# A helical minibinder against a TetR family regulator

The target was a transcriptional regulator of the TetR family.

Target sequence: MAETSPARERTRREIEQQAMALFASKGYSATSLQDIATAAGCSKATVLYHFNGKAAVLAAVLAPSQQALKDVVAEASQLPPAEAQELAITRFSALAVELRGLIAVLQDVLPTMEEMPEFADLVADGIELTHILAGRGADRLEQEIAKFAINGLLGECRHPDGRSDEELRELCDTAFRRLLRPPPTP

Starting binder sequence: SLSARYEATLRQIIAVQRQLAPLDKREAKPDEETPEEAAERERQQREARERLAELPALERELWRRISQ

Predicted starting complex, target first:
């Protein structure tokens, strides 16, 4: 309840905002808790009051990405495989534009994320999205192609090379539609 | 080759990330460290972060060259 003071809530938000900026500019691992505290204008003890360590701060920063992925997977799971695939293609392309900065932060930690319990659901949803994009019931080759497309597009988000939002959306949409086949029919 | 250098750079980044993760986890629990342990942890974190300082920029440059 917001007997939580407005000052406390402002401080929590400031910590998240400054952490996101630092993670995006210098990387998650290169950013210390003290860097975050200094940027937010508070002490390291105050950061630890709000968050149980740097991983918890990262989880808060990535929460919009986690929620967006969860929503796509949940909605797609209610659809037949071809419709689920189509939804996933469209939604991934939109998310690449909308959450580009957060995807860059995600990419920084992706190699070790499977070892971080805070992100178990995000990892599971990412695996499920891969299966949805390949088409449920797709053979092994189609699954490998989906992985290839996803990894390539996530790499483009890490290294944006000056693309506009529209160019990134078009790249994602076109790449998926050229590389993925509709799932097999019964 | 450029691909071999890129992969080596990624491995170095991951190695430093794995060195830092347990140190960051200990930092979240200050009551579980003596002052001496905290000072050594901070020293180790600083040294690891110094090693990391150039690696993301190098990774981005190598990726750009591979993508040409």
């Amino acid at each position: 309840m917001a007997e939580t003071s407005p000052a406390r809530e402002r401080t929590r938000r400031e910590i998240e905002q400054q952490a996101m900026a630092l993670f995006a500019s210098k990387g998650y691992s290169a950013t210390s808790l003290q860097d975050i505290a200094t940027a937010a204008g508070c002490s390291k003890a105050t950061v630890l009051y709000h968050f149980n360590g740097k991983a918890a701060v990262l989880a808060a920063v990535l929460a919009p990405s986690q929620q967006a992925l969860k929503d796509v997977v949940a909605e797609a799971s209610q659809l037949p495989p071809a419709e689920a695939q189509e939804l996933a293609i469209t939604r991934f392309s939109a998310l690449a534009v909308e959450l580009r900065g957060l995807i860059a932060v995600l990419q920084d930690v992706l190699p070790t994320m499977e070892e971080m319990p805070e992100f178990a659901d995000l990892v599971a949803d990412g695996i499920e999205l891969t299966h949805i994009l390949a088409g449920r019931g797709a053979d092994r080759l189609e699954q490998e192609i989906a992985k290839f497309a996803i990894n390539g597009l996530l790499g483009e988000c890490r290294h944006p090379d000056g693309r506009s939002d529209e160019e990134l959306r078009e790249l994602c949409d076109t790449a998926f539609r050229r590389l993925l086949r509709p799932p097999p029919t019964p | 080759s450029l691909s071999a250098r890129y992969e080596a750079t990624l491995r170095q980044i991951i190695a430093v990330q794995r060195q830092l993760a347990p140190l960051d986890k200990r930092e979240a629990k200050p009551d579980e460290e003596t002052p001496e342990e905290a000072a050594e942890r901070e020293r180790q974190q600083r040294e690891a972060r110094e090693r990391l300082a150039e690696l993301p920029a190098l990774e981005r440059e190598l990726w750009r060259r591979i993508s040409q």

All structures and effects on binding described here were predicted by computer, and none was measured.

## Contacts along the two helices

Due to R49D, the predicted interaction was weaker than that of the starting design. In helix 2 of the binder, R49 had hydrogen-bonded to the backbone of target S29 and T31 and rested against A30 and S32. It also lay near target K54, another positive residue, so an acidic replacement might have looked attractive. However, D49 made no lasting contact, and the binder settled in a different pose. Aspartate is much shorter than arginine and cannot donate the same hydrogen bonds, and that loss probably outweighed any relief from repulsion. The change was dropped.

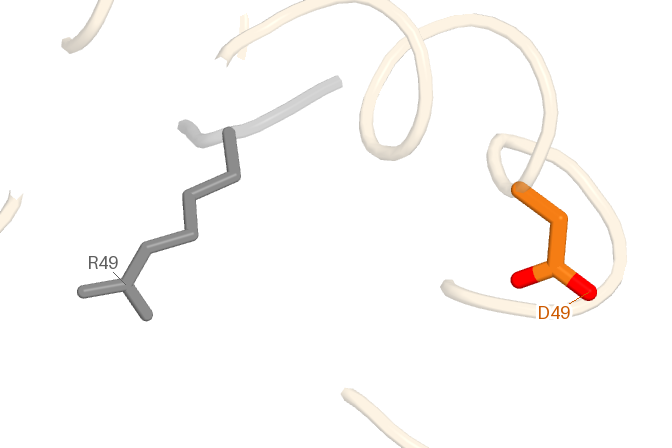
R49D, with the old binder laid onto the new pose, the old side chain gray and the new one orange; target residues, blue in the close-ups, are here too distant to be drawn. In every panel, a dashed line is a polar contact in that particular model; the text goes by what most predictions agree on, which may be fewer bonds.

When E27F was applied to the starting design, modelled contact with the target weakened sharply. E27, in binder helix 1, had lain against target L33 and formed a salt bridge with target K44. Phenylalanine could in principle suit a leucine neighbour, but it has no charge to pair with a lysine. The variant could not be placed reliably on the target, so blaming the lost salt bridge was an inference from the earlier structure. E27 stayed.

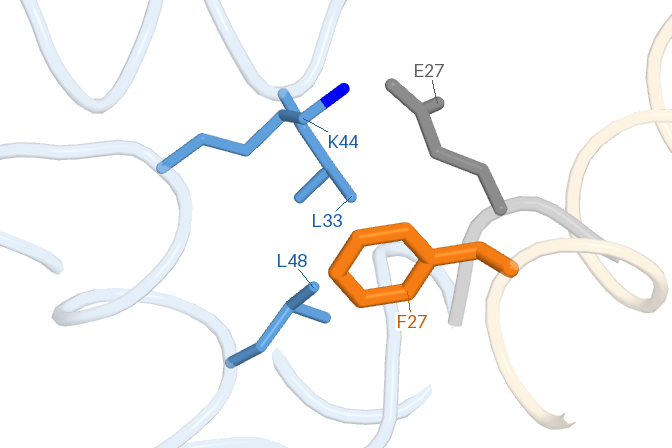
E27F laid onto the earlier design's pose, with target L33, K44 and L48.

With Y6S included, the binder was expected to fall far behind the starting design. Y6, early in binder helix 1, had only grazed target H159, yet with serine there no dependable pose emerged. So slight a contact did not explain so large a loss, although the aromatic ring may have helped support the binder's own fold. Tyrosine was retained.

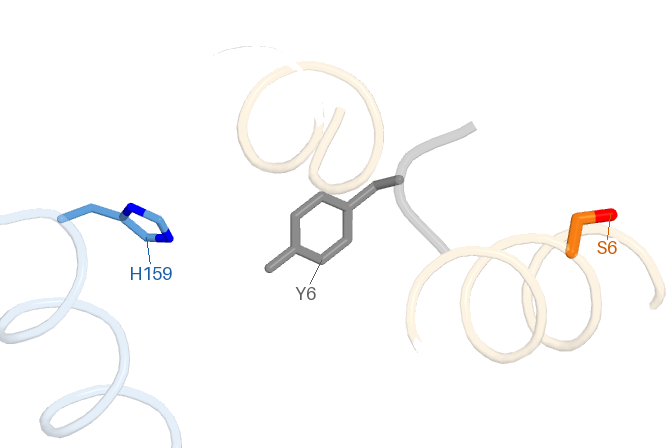
Y6S superimposed on the earlier design's pose, beside target H159.

Owing to W63L, the computed interaction was severely undermined. W63, late in binder helix 2, had pressed against target H159, whereas the leucine variant had no convincing placement. Leucine is also hydrophobic, but it lacks the broad, flat ring of tryptophan, which may have mattered either against the target or within the binder. The starting sequence remained the best design so far.

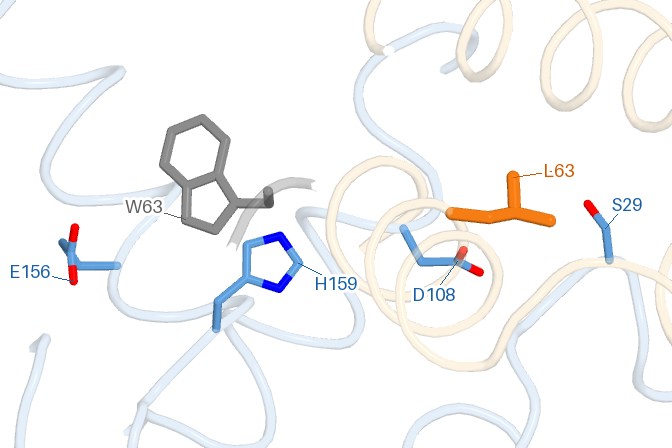
W63L laid onto the earlier design's pose, with target S29, D108, E156 and H159.

## The end of helix 1 and the margins of the interface

When A28D was introduced, predicted binding strengthened relative to the starting design. A28, at the end of binder helix 1, had only brushed target L48, N52 and G53. D28 sat against G53 and made a hydrogen bond to the backbone of target K54. A short carboxylate is well suited to accepting a bond from an exposed backbone NH where a loop turns into a helix, which plausibly accounted for the gain. A28D was carried forward, giving a new best design so far.

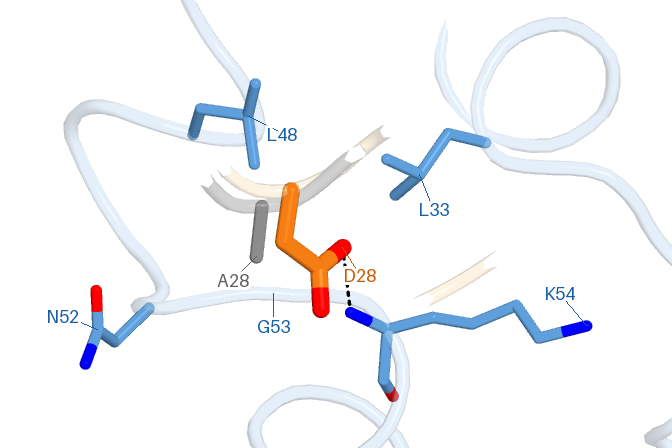
A28D with target L33, L48, N52, G53 and K54.

With A57E added, the binder was predicted to do far worse than the A28D design. A57, in binder helix 2, had no regular partner on the target, and the variant's position was uncertain. The contacts offered no explanation for this result, and the change was discarded.

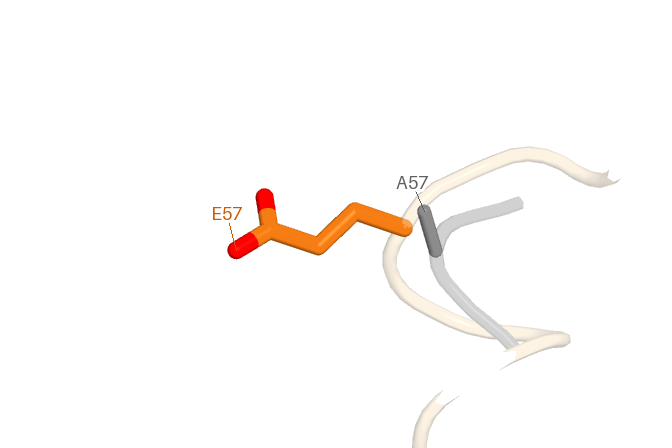
A57E laid onto the earlier design's pose, with no target residue near enough to be drawn.

Due to A21V, the modelled interaction was greatly weakened. A21, in binder helix 1, had likewise made no consistent contact with the target, and the valine design gave no trustworthy pose. Valine branches close to the backbone and favors helices less than alanine does, so strain or crowding was possible, though the contacts did not establish either. Alanine was kept.

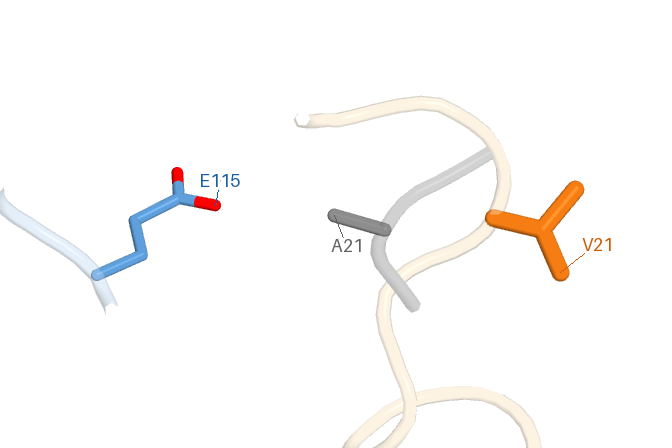
A21V superimposed on the earlier design's pose, with target E115.

When E27K was applied, predicted binding fell far below that of the best design so far. Binder E27 had touched target L33 and paired with target K44, and after the charge reversal the binder could not be positioned with confidence. A lysine here would be expected to repel K44. Since both an aromatic and a positive replacement had fared badly, the simplest reading was that this site favored a negative charge. E27 again stayed.

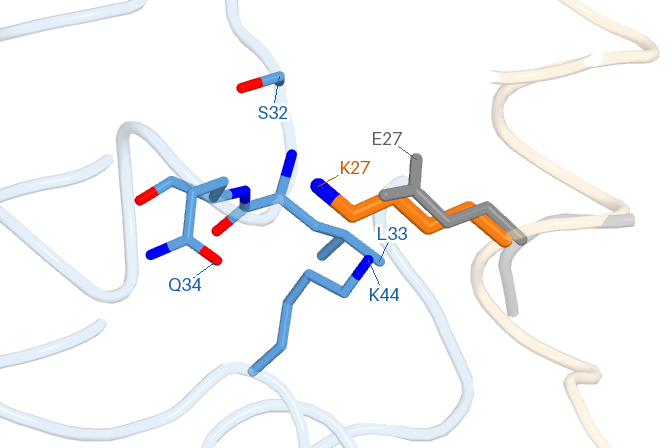
E27K laid onto the earlier design's pose, with target S32, L33, Q34 and K44.

## The side chains around target S29 and K54

With Q17S in place, the binder was expected to track the best design so far closely. Q17, in binder helix 1, had hydrogen-bonded to the backbone of target D108, while the shorter S17 bonded to target S29 instead. Elsewhere, binder R18, D24 and W63 gained packing against target T112, K54 and G155, respectively. One polar contact appeared to substitute for another, and the additional packing brought no clear advantage. The change was not carried forward.

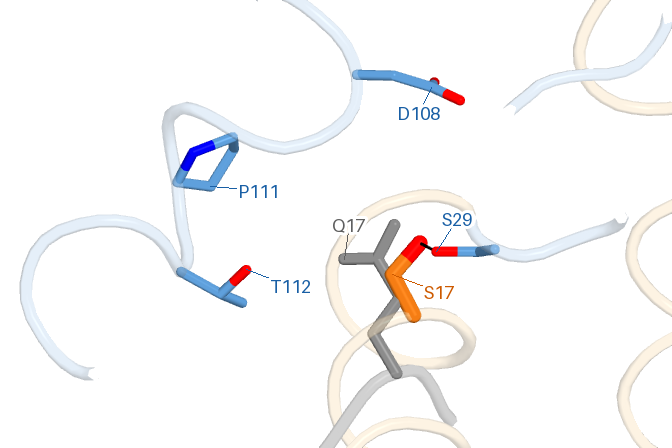
Q17S with target S29, D108, P111 and T112.

As a result of D24Y, the computed interaction deteriorated badly. In the best design so far, D24 in binder helix 1 formed a salt bridge with target K54. Tyrosine removed the charge and introduced a large ring, and no reliable complex was obtained. This design alone could not separate the effect of bulk from that of charge, and it was set aside.

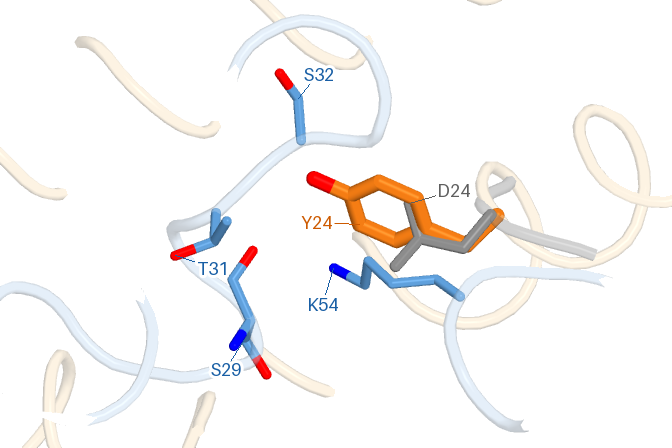
D24Y laid onto the earlier design's pose, with target S29, T31, S32 and K54.

When D24N was applied instead, modelled contact with the target also weakened drastically. Asparagine is nearly the same size and shape as aspartate, but being neutral it cannot form the salt bridge with target K54, and this binder's placement was also doubtful. Such a conservative substitution was informative: together with the tyrosine result, it suggested that the charge itself mattered. D24 was retained.

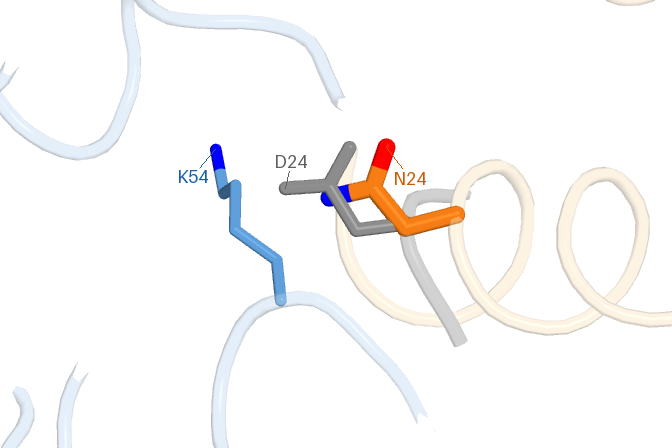
D24N beside target K54.

With R49E included, the binder was predicted to trail the best design so far by a wide margin. There, binder R49 bonded to the backbone of target S29 and lay against A30 and S32, still close to target K54. Glutamate reaches farther than aspartate, yet it yielded no credible pose. Both acidic replacements had now lost ground, suggesting that arginine's hydrogen bonding and packing were worth more than a charge complementary to K54. Arginine stayed.

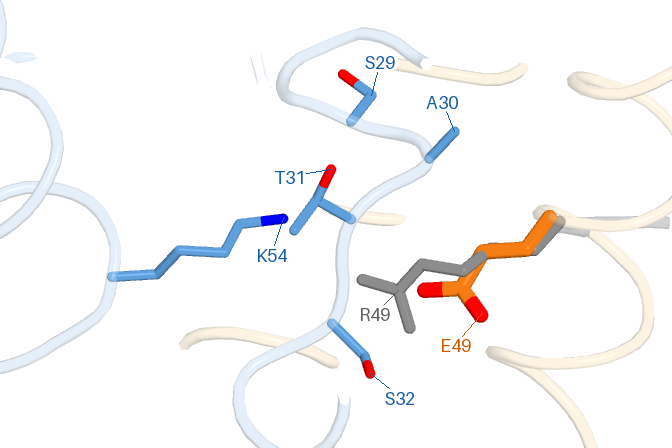
R49E laid onto the earlier design's pose, with target S29, A30, T31, S32 and K54.

Due to L20F, the predicted interaction was heavily undermined. L20, in binder helix 1, had nestled against target S29, while the phenylalanine design had no well-defined position. The side chain remained hydrophobic, so the likelier difficulty was shape, with a rigid ring fitting poorly where leucine had sat. The change was dropped.

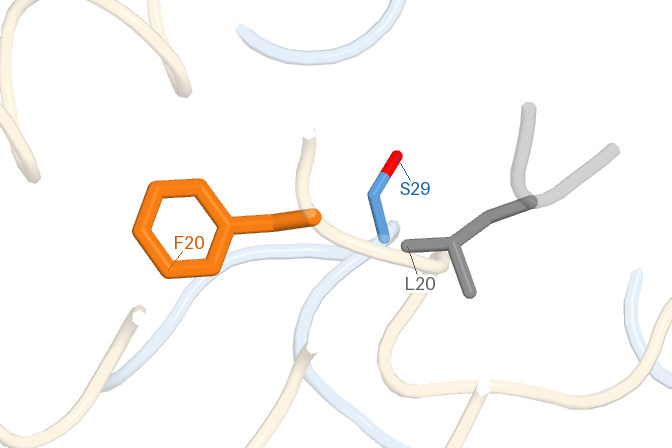
L20F superimposed on the earlier design's pose, with target S29.

When L20S was introduced, computed binding again weakened steeply. The binder could not be placed reliably, and a small polar serine would presumably leave empty much of the space that leucine had filled against target S29. With a larger and a smaller residue both doing poorly, binder position 20 seemed to need a closely fitted hydrophobic side chain. L20 was kept.

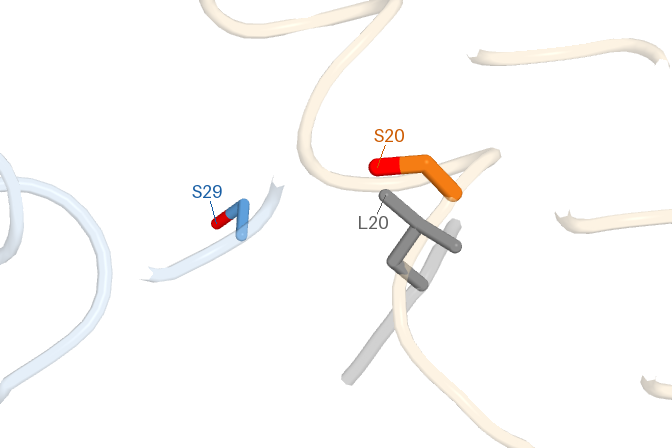
L20S laid onto the earlier design's pose, with target S29.

With Q17L present, the binder was expected to perform far below the best design so far. Leucine's side chain could not reproduce the hydrogen bond from binder Q17 to the backbone of target D108, and the pose became uncertain. Serine had been tolerated here and had found another bonding partner, so polarity appeared to matter more than length. Glutamine remained.

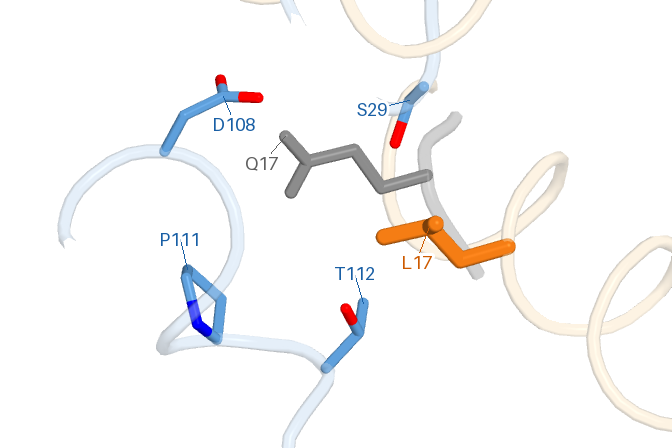
Q17L laid onto the earlier design's pose, with target S29, D108, P111 and T112.

## The periphery of the binding face

Owing to L10K, the modelled interaction was reinforced compared with the A28D design. Neither leucine nor lysine at this position in binder helix 1 kept up any contact with the target, so the contacts did not account for the improvement. An indirect effect on the binder's fold or overall charge was conceivable. L10K joined A28D in the best design so far.

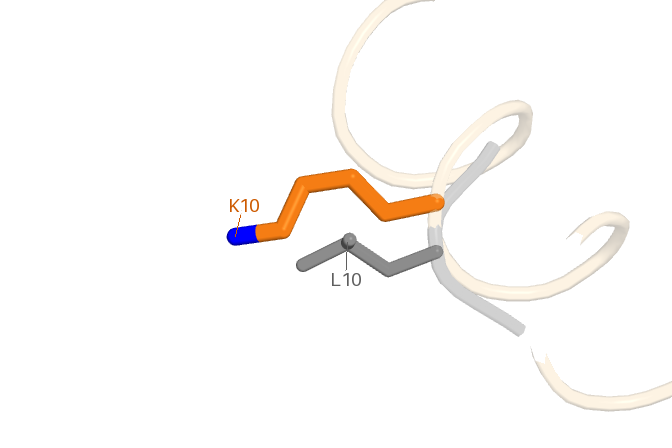
L10K, with no target residue close enough to be drawn.

When P56K was applied to that design, predicted binding strengthened further. P56, in binder helix 2, had no stable contact with the target, whereas K56 hydrogen-bonded to the backbone of target K26. Binder D24 also gained packing against target K54. Lysine is long enough to reach a backbone carbonyl and donate a bond to it, and replacing proline restores a backbone NH that a helix normally uses. Either effect could have helped. P56K was carried forward with L10K and A28D.

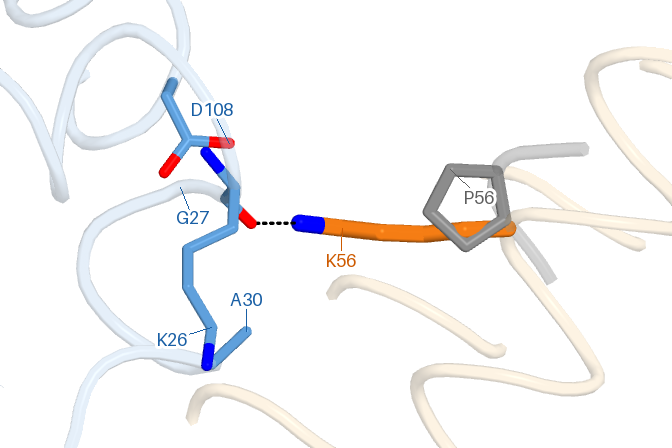
P56K with target K26, G27, A30 and D108.

With L2D included, the binder was expected to perform about as well as the best design so far. At the start of binder helix 1, neither L2 nor D2 engaged the target consistently, in keeping with the lack of a clear effect. The change was not adopted.

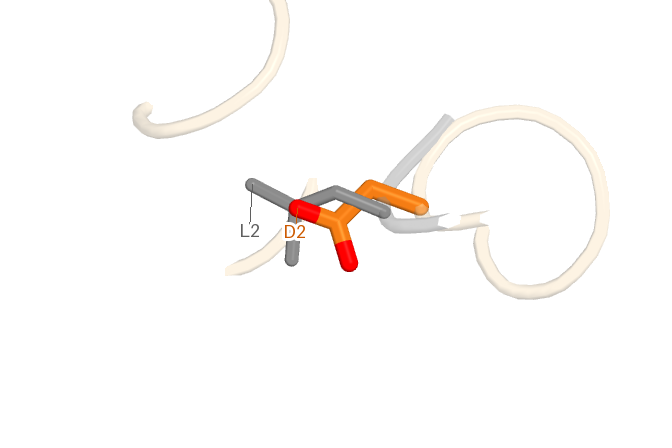
L2D, with no target residue near enough to be drawn.

## The interface as a whole

The best design overall carried L10K+A28D+P56K. It was predicted to bind far better than the starting design, and its interface was modelled with confidence.

Final binder sequence: SLSARYEATKRQIIAVQRQLAPLDKREDKPDEETPEEAAERERQQREARERLAELKALERELWRRISQ

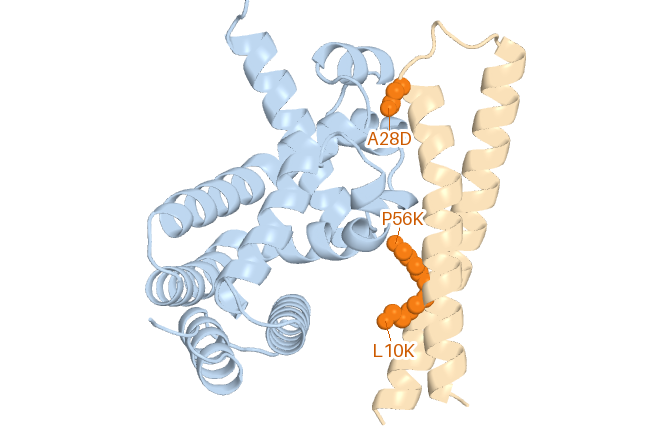
The whole final complex, with the target pale blue, the binder pale orange and the side chains changed by L10K+A28D+P56K as orange spheres.

The predictions favored an acidic cluster at the end of binder helix 1, with D24 paired with target K54, E27 paired with target K44, and D28 bonded to the K54 backbone. Around target S29, they favored a well-fitted leucine at binder position 20 and a polar residue, glutamine or serine, at 17. On helix 2, they favored long hydrogen-bond donors, with R49 reaching the backbone of target S29 and K56 that of target K26. Lysine was also preferred to leucine at binder position 10, for no evident reason at the interface.

Several untested binder positions completed the modelled interface. I14 lay against target P111, P30 against target L48, and L52 against target S29 and A30, while R18 bonded to the backbone of target P111 and formed a salt bridge with target E115.

The predictions argued against removing the binder's negative charge at 24 or 27, placing an acid at 49, putting leucine at 17, or making position 20 much larger or smaller. They also favored keeping binder Y6, A21, A57 and W63. None of these held a steady contact in the final complex, yet the one substitution tried at each had been very costly to predicted binding.